User: The target is a bacterial protein of the DUF4411 family, possibly just one domain of it.

Target sequence: MLYLIDANSIIDAKDLYYVIDRVPEFWEWLVHHGQAGRLKIPAENFEEISPGPDKKDPFYIWRKDAATAESLVLSEDADTTLVQHVLDRGYAKNLTDDELIIIGKDPFLIAYALSGKERVVVTSEKSKPKAQRKNRKIPDVCNDLGVRWITPFQLNIELDFKTNWKK

The binder is a nanobody, starting as: QVQLQESGGGLVQAGGSLRLSCAASGSTVSTNSMGWYRQAPGKQRELVAAIYKSGSTFYANSVKGRFTISRDNAANTVYLQMNSLKPEDTAVYYCNVNTSSDDYGSTQYWGQGTQVTVSS

Modelled complex:
């Protein structure tokens, strides 16, 4: 089982749920599961996670640490046939350049999940089944393409995150 | 809960044909996307073909033009017609289904697999 995490789930963890000064255990837990090969962030999605401007910020230090990228970044090349398939079938045919900018790197995440064994998309996006084209949400695209998806909160349950997880 | 049962595998000479079946219970094939994956010894499982709720399909480049996925909603069964088989098509073939879910995520089910062996 390989869990593939979208950028917004990490950004929300950083900004809202597990601010690194208050819950450093979450960030250690991510790296631990990354080292074990259970948890990865595709390179395209990892690029979307800004370290921020302050080099003294503990999140900046974590994000720029070579061990973080080595543990968590998925070391695969995208299957461009699958990426195009996700765009065409999951979103729409003939997407404009502006639409592709809005969609961002979500099609890569979903294509990586399609390309390997028992891969799961982790996303905080909420389903909007009536949304079309660029406005389609990751859960709805995954459902349409037969990709398993879970929330970051379900991820914590499946990989047993606790603030004392090392004990 | 969903159960998937594959059948129709076997030994065939190169250039031959087989039809795989995936019978579903506990979910309907018309309301879910379903796919065929294959796994050769020592290799990762790869997506071969999929059929979506709308009836549209996907094929991997290695099988396009040779394999056809279809479904029979009355029989609750998905098929993979495999023509012009090659030794490199030798694998265990698995069907899967991804069901709609709650606010926490979706659930995916797999069959036990059926062996296809293509001799040269």
């Amino acid at each position: 089982m390989l869990y593939l995490i979208d950028a917004n789930s990490i950004i929300d963890a950083k900004d809202l749920y597990y601010v690194i000064d208050r819950v450093p255990e979450f960030w250690e837990w991510l790296v631990h599961h990354g080292q074990a090969g259970r948890l990865k962030i595709p390179a395209e999605n990892f690029e979307e996670i800004s370290p921020g401007p302050d080099k003294k910020d503990p999140f900046y230090i974590w994000r720029k640490d070579a061990a973080t990228a080595e543990s968590l970044v998925l070391s695969e090349d995208a299957d461009t046939t699958l990426v195009q398939h996700v765009l065409d079938r999951g979103y729409a045919k003939n997407l404009t350049d502006d639409e592709l900018i809005i969609i961002g790197k979500d099609p890569f995440l979903i294509a990586y999940a399609l390309s390997g064994k028992e891969r799961v998309v982790v996303t905080s996006e909420k389903s909007k089944p009536k949304a079309q084209r660029k406005n389609r949400k990751i859960p709805d695209v995954c459902n349409d393409l037969g990709v398993r998806w879970i929330t970051p909160f379900q991820l914590n349950i499946e990989l047993d995150f606790k603030t004392n997880w090392k004990k | 809960q969903v159960q998937l049962q594959e059948s129709g595998g076997g030994l065939v000479q190169a250039g031959g044909s087989l039809r795989l079946s995936c019978a579903a219970s506990g979910s309907t094939v018309s309301t879910n996307s379903m796919g065929w994956y294959r796994q050769a010894p020592g290799k990762q499982r790869e997506l071969v073909a999929a059929i979506y709720k709308s009836g549209s399909t996907f094929y991997a480049n290695s099988v396009k033009g040779r394999f056809t996925i279809s479904r029979d909603n009355a029989a609750n069964t998905v098929y993979l017609q495999m023509n012009s088989l090659k030794p490199e098509d030798t694998a265990v073939y698995y069907c899967n289904v991804n069901t709609s879910s709650d606010d926490y995520g979706s659930t995916q089910y797999w069959g036990q697999g059926t062996q296809v062996t293509v001799s040269s």

Where is the site?

Advisor: It spans the target's helical residues around H85, R89 and L145, the loop from G146 to T151, and a patch around K117. Numbering runs sequentially along each chain, with no antibody scheme. All structures and binding effects here are computed, not measured.

User: The starting nanobody is the first template. Round 1 changes S to N at position 33, N to V at 98, G to S at 105 and Q to V at 108. Does that undermine it?

Advisor: Yes, predicted binding falls. The binder's N98 rests against the target's G146, and Q108 hydrogen-bonds to that glycine's backbone. Valine's side chain cannot make that bond, but the variant has no reliable placement, so the cause is uncertain.

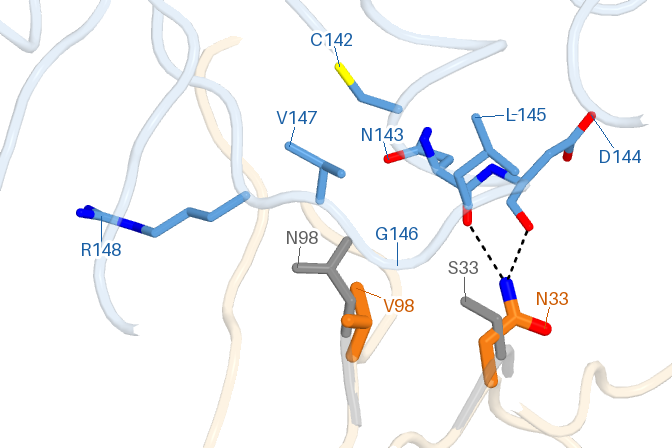
S to N at 33 and N to V at 98 near target residues C142 to R148, with old side chains gray, new ones orange and the target blue. Dashes in these pictures mark polar contacts in a single prediction; the text follows the consensus of the predictions, so the two can differ.

User: Do Y to W at position 52 and F to H at 58 help or harm?

Advisor: They harm predicted binding greatly. In CDR2, Y52 hydrogen-bonds to the target's H85 and lies against H85, R89 and L145, while F58 covers L82 and H85. A bulkier ring at 52 or a more polar one at 58 may fit poorly, though the new contacts are unresolved.

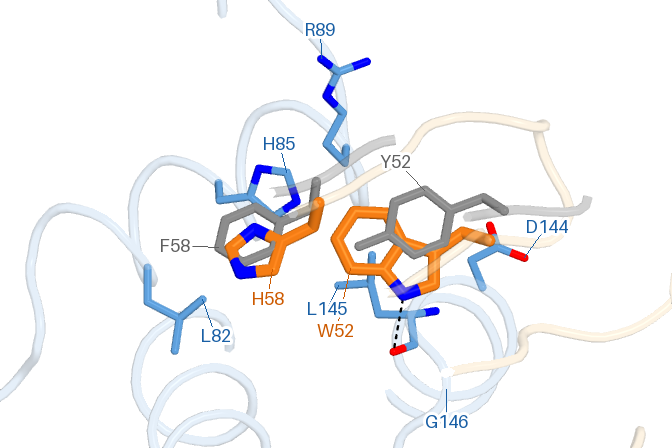
Y to W at 52 and F to H at 58 near the target's L82, H85, R89 and L145.

User: Suppose we have Y to V at position 52, N to F at 96, N to S at 98 and Y to H at 104. Is the binder poorer?

Advisor: Yes, far poorer in the predictions, with no dependable binding geometry. Valine lacks the reach and hydroxyl that Y52 offers the target's H85, although the accompanying CDR3 changes could also contribute.

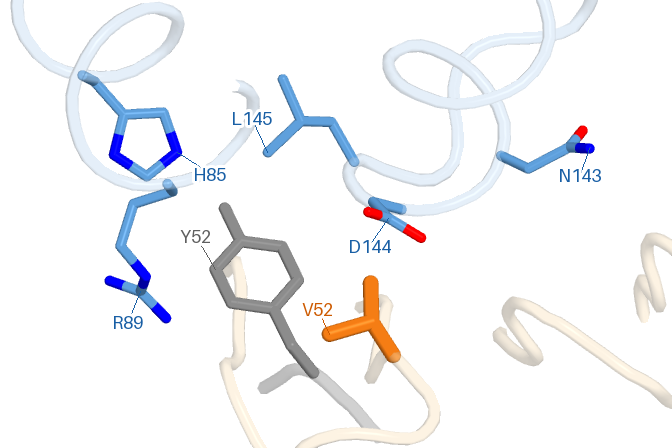
Y to V at 52 near the target's H85, R89 and L145.

User: Would F to Y at position 58 and D to Q at 103 be expected to raise or lower binding?

Advisor: They are predicted to raise it, so this becomes the template. Y58 covers the target's L82 and H85 as phenylalanine does, and Q103, like aspartate, only grazes W149 and T151. The binder's S106 loses some contact with W149. None of this explains the gain.

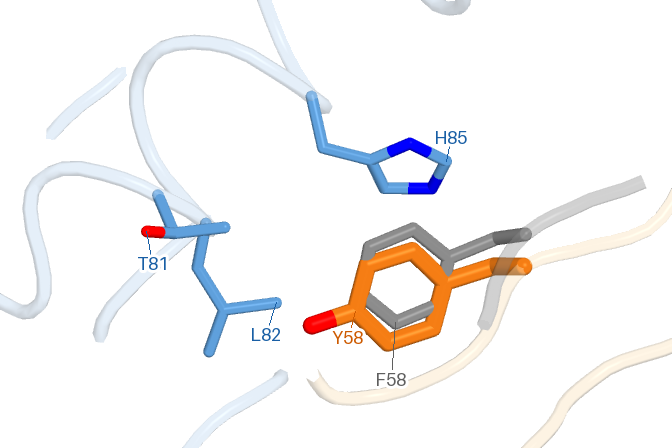
F to Y at 58 beside the target's T81, L82 and H85.

User: With Y to R at position 58 and S to G at 106, is predicted binding kept, gained or lost?

Advisor: Much of it is likely lost, and the pose becomes uncertain. Arginine replaces the ring over the target's L82 with a flexible, charged chain. In CDR3, S106 hydrogen-bonds with the target's R148 and W149; glycine removes its hydroxyl and may loosen the backbone.

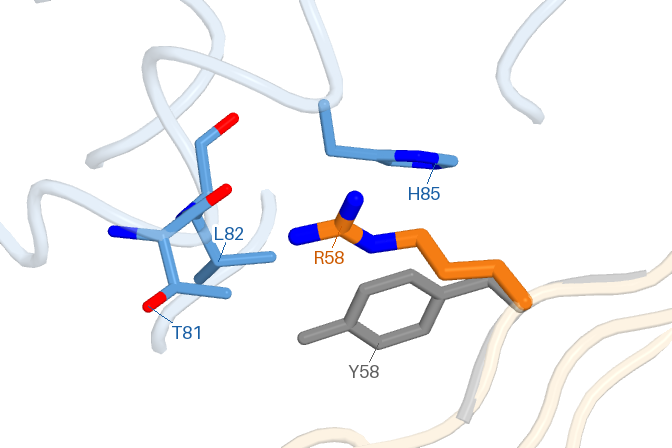
Y to R at 58, laid onto the earlier pose, beside the target's T81, L82 and H85.

User: Do S to D at position 56 and N to H at 98 undermine the template?

Advisor: No, they are predicted to build on it, and both carry forward. D56 turns a hydrogen bond with the target's positively charged R89 into a salt bridge. H98 trades a bond to the G146 backbone for one to V147, and its ring spreads across N143, G146 and V147. Either change could account for the gain.

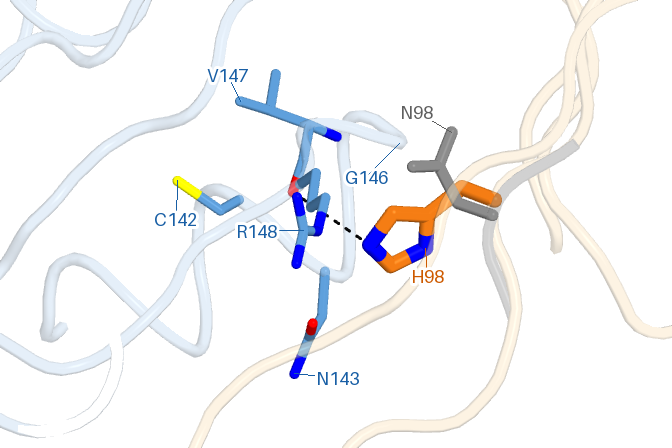
N to H at 98 beside the target's N143, G146 and V147.

User: Does Y back to F at position 58 help or harm?

Advisor: Neither, really, by prediction, so the template keeps Y58. Both rings sit on the target's L82 and H85, suggesting that the hydroxyl adds little here.

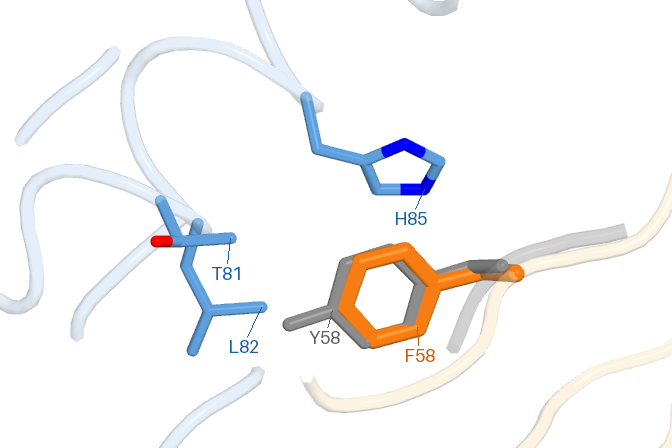
Y to F at 58 beside the target's T81, L82 and H85.

User: Suppose we have Y to F at position 52, D to P at 56, T to G at 57 and Y to K at 58. Is the binder poorer?

Advisor: Yes, its modelled binding is far poorer, with no trustworthy placement. CDR2 loses the hydroxyl bonded to the target's H85, the charge paired with R89 and the ring over L82 all at once.

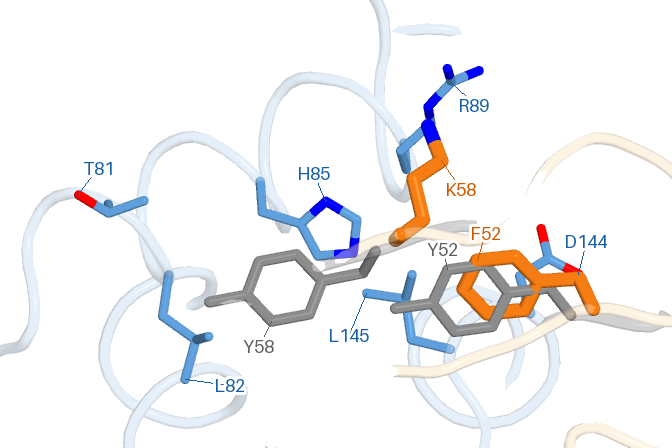
Y to F at 52 and Y to K at 58, laid onto the earlier pose, near the target's L82, H85 and R89.

User: Would Y to V at position 52 and Y to L at 104 be expected to raise or lower binding?

Advisor: They are predicted to lower it sharply. The pose is unresolved, but Y104 bonds to the target's T151 through its backbone, which leucine retains. That makes losing Y52's bond to H85 the likelier cause.

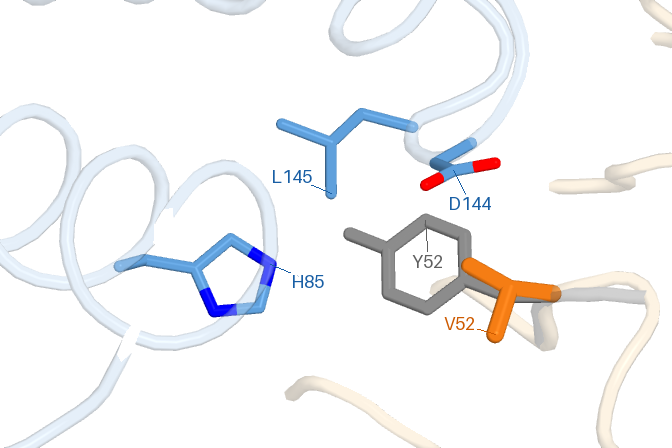
Y to V at 52, laid onto the earlier pose, near the target's H85, D144 and L145.

User: With Y to L at position 52, Y to V at 104, G to F at 105 and T to Q at 107, is predicted binding kept, gained or lost?

Advisor: A large loss is expected. Leucine cannot hydrogen-bond to the target's H85, and a ring replacing G105 might crowd W149 and I150. Without a credible pose, these remain guesses.

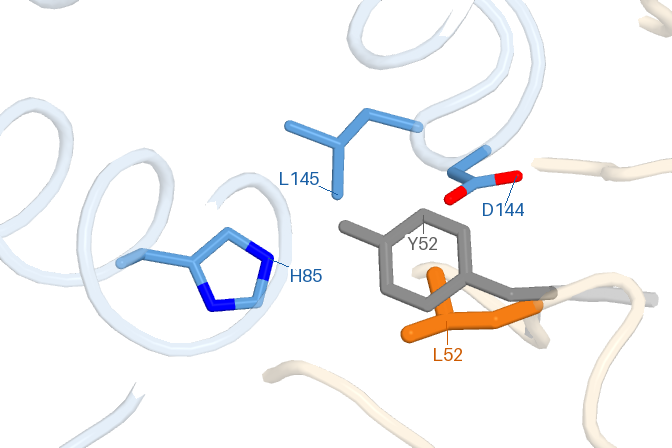
Y to L at 52, laid onto the earlier pose, near the target's H85, D144 and L145.

User: Does Y to S at position 52 alone undermine the template?

Advisor: Yes, severely in the predictions, and the binder no longer settles convincingly on the target. Serine has a hydroxyl, but is probably too short to reach H85 or cover L145 as tyrosine does.

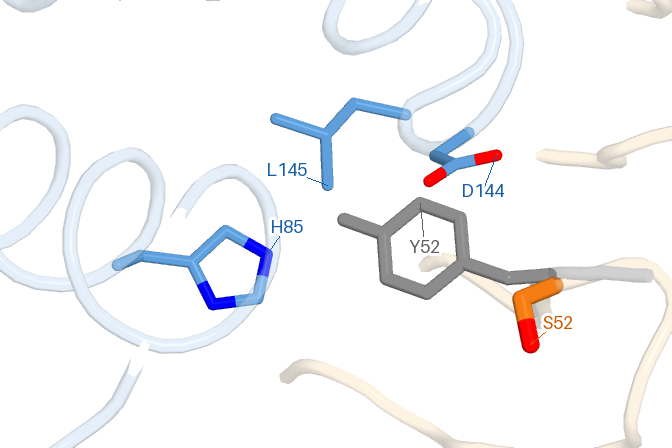
Y to S at 52, laid onto the earlier pose, near the target's H85, D144 and L145.

User: Do S to N at position 33, Y to F at 58, T to V at 99 and S to L at 101 help or harm?

Advisor: They help predicted binding, giving a new template. In CDR1, the longer N33 hydrogen-bonds to the target's backbone at N143 and D144, which serine only brushes. F58 adds contact with T81. V99 and L101 make no lasting contact, and the binder's S100 takes over S101's bond to N143. N33 is a plausible contributor, but it also appears in the unsuccessful round 1 and is not isolated here.

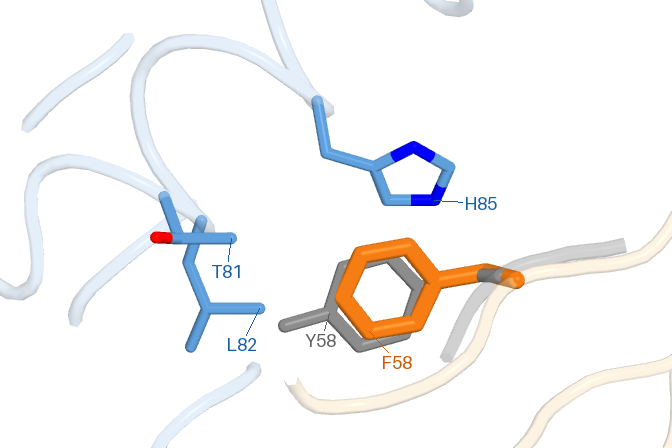
Y to F at 58 beside the target's T81, L82 and H85.

User: Suppose we have Y to F at position 52 and G to L at 105. Is the binder poorer?

Advisor: Yes, far poorer as modelled, and its position is doubtful. F52 cannot keep the hydroxyl bond to the target's H85, and L105 adds bulk near W149 and I150.

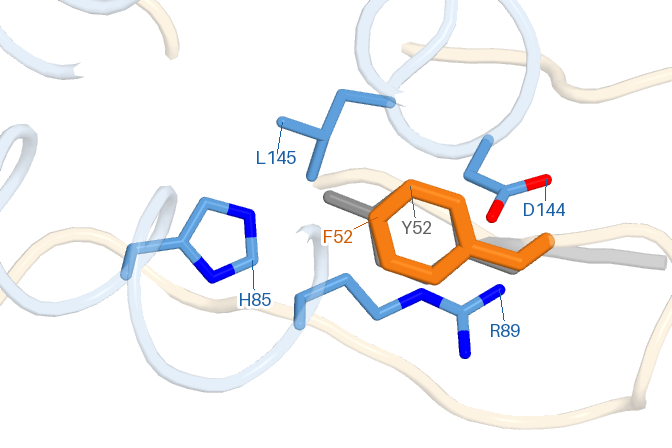
Y to F at 52 near the target's H85, R89 and L145.

User: Would Y to F at position 52 by itself be expected to raise or lower binding?

Advisor: It is predicted to lower it greatly. F52 still lies against the target's H85, R89 and L145, but the hydrogen bond to H85 disappears. Together with the serine result, this suggests the site needs a hydroxyl held out on a ring.

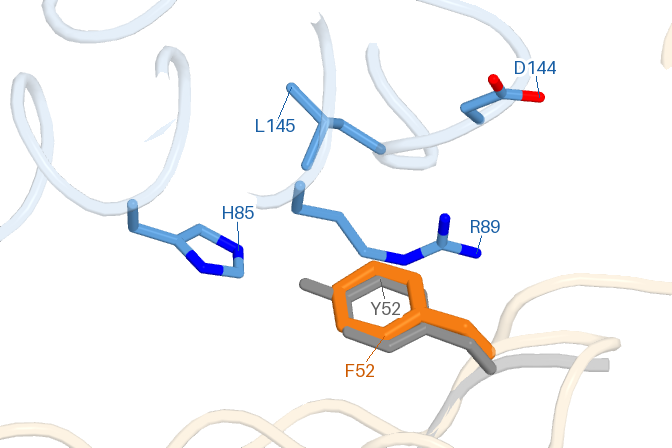
Y to F at 52 beside the target's H85, R89, D144 and L145.

User: With Y to R at position 52, F to I at 58, Y to F at 104 and T to I at 107, is predicted binding kept, gained or lost?

Advisor: A heavy loss is likely, with no clear pose. Both CDR2 rings around the target's H85 go, and arginine may bring a repelling charge near R89.

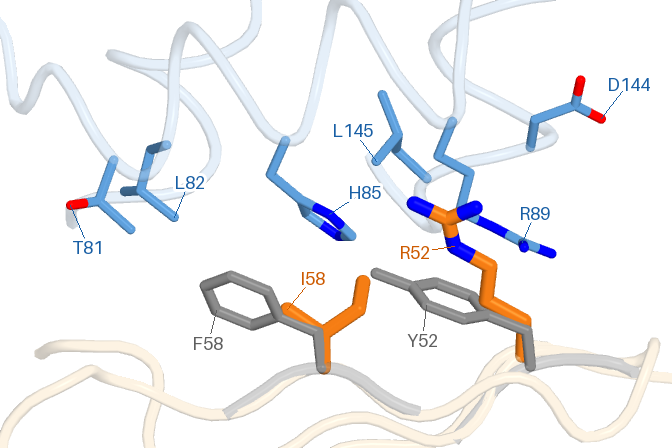
Y to R at 52 and F to I at 58, laid onto the earlier pose, near the target's L82, H85 and R89.

User: Does S to A at position 54 undermine the template?

Advisor: No, it improves predicted binding and is kept. By now the binder's S54 only skims the target's R89. Alanine makes no steady contact, while D56 gains close contact with R89, so the benefit may be indirect.

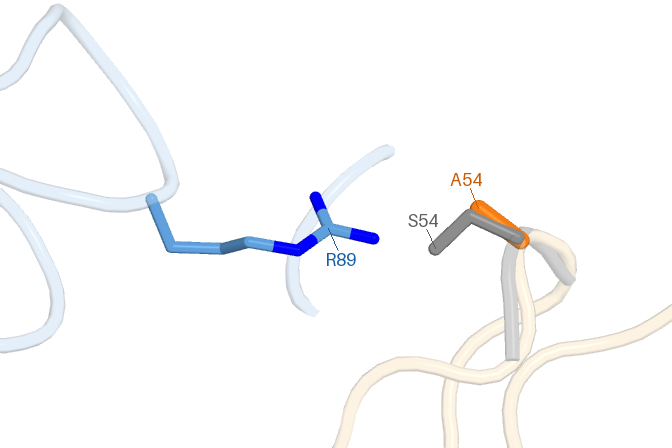
S to A at 54 near the target's R89.

User: Does Q to W at position 103 help or harm?

Advisor: It harms predicted binding. Both side chains only graze the target's W149 and T151, so the contacts do not explain the drop.

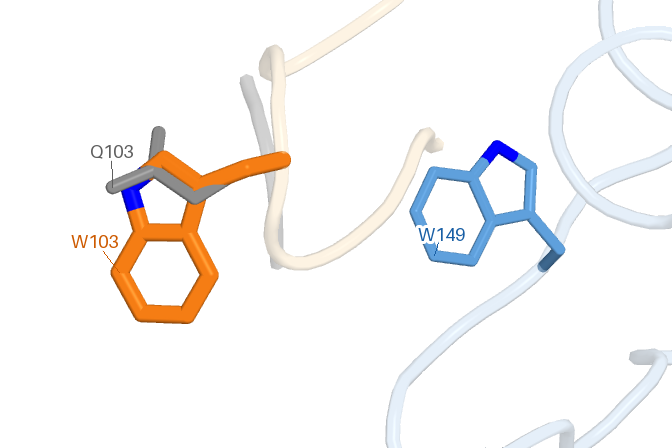
Q to W at 103 near the target's W149.

User: Which design is best overall?

Advisor: The round 16 template, which has a confidently modelled interface and is predicted to bind far better than the start. It carries N33, A54, D56, H98, V99, L101 and Q103, with position 58 back to phenylalanine.

Final sequence: QVQLQESGGGLVQAGGSLRLSCAASGSTVSTNNMGWYRQAPGKQRELVAAIYKAGDTFYANSVKGRFTISRDNAANTVYLQMNSLKPEDTAVYYCNVHVSLDQYGSTQYWGQGTQVTVSS

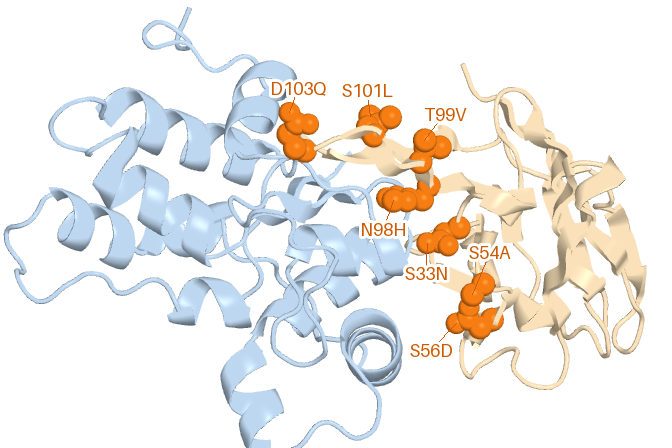
The final complex, with the target pale blue, the binder pale orange and side chains that differ from the start as orange spheres.

User: What does this target want from a binder?

Advisor: The predictions most clearly favor tyrosine at binder position 52, offering both ring and hydroxyl to the target's H85. They favor phenylalanine or tyrosine at 58 over L82, and a small alanine at 54. Aspartate at 56 facing R89, and N33 and H98 bonding to the target's backbone between N143 and V147, are supported only in combination with other changes.

The best model also keeps the binder's Y104, S106 and Q108 hydrogen-bonded along the target's G146 to T151 loop, while framework residues Y37, R45, Y94 and W110 meet K117, untested by any change. The predictions argue against replacing Y52 or putting tryptophan at 103. Less certainly, since other changes accompany them, they disfavor nonaromatic residues at 58, bulk at 105 and losing the polar side chains at 106 and 108.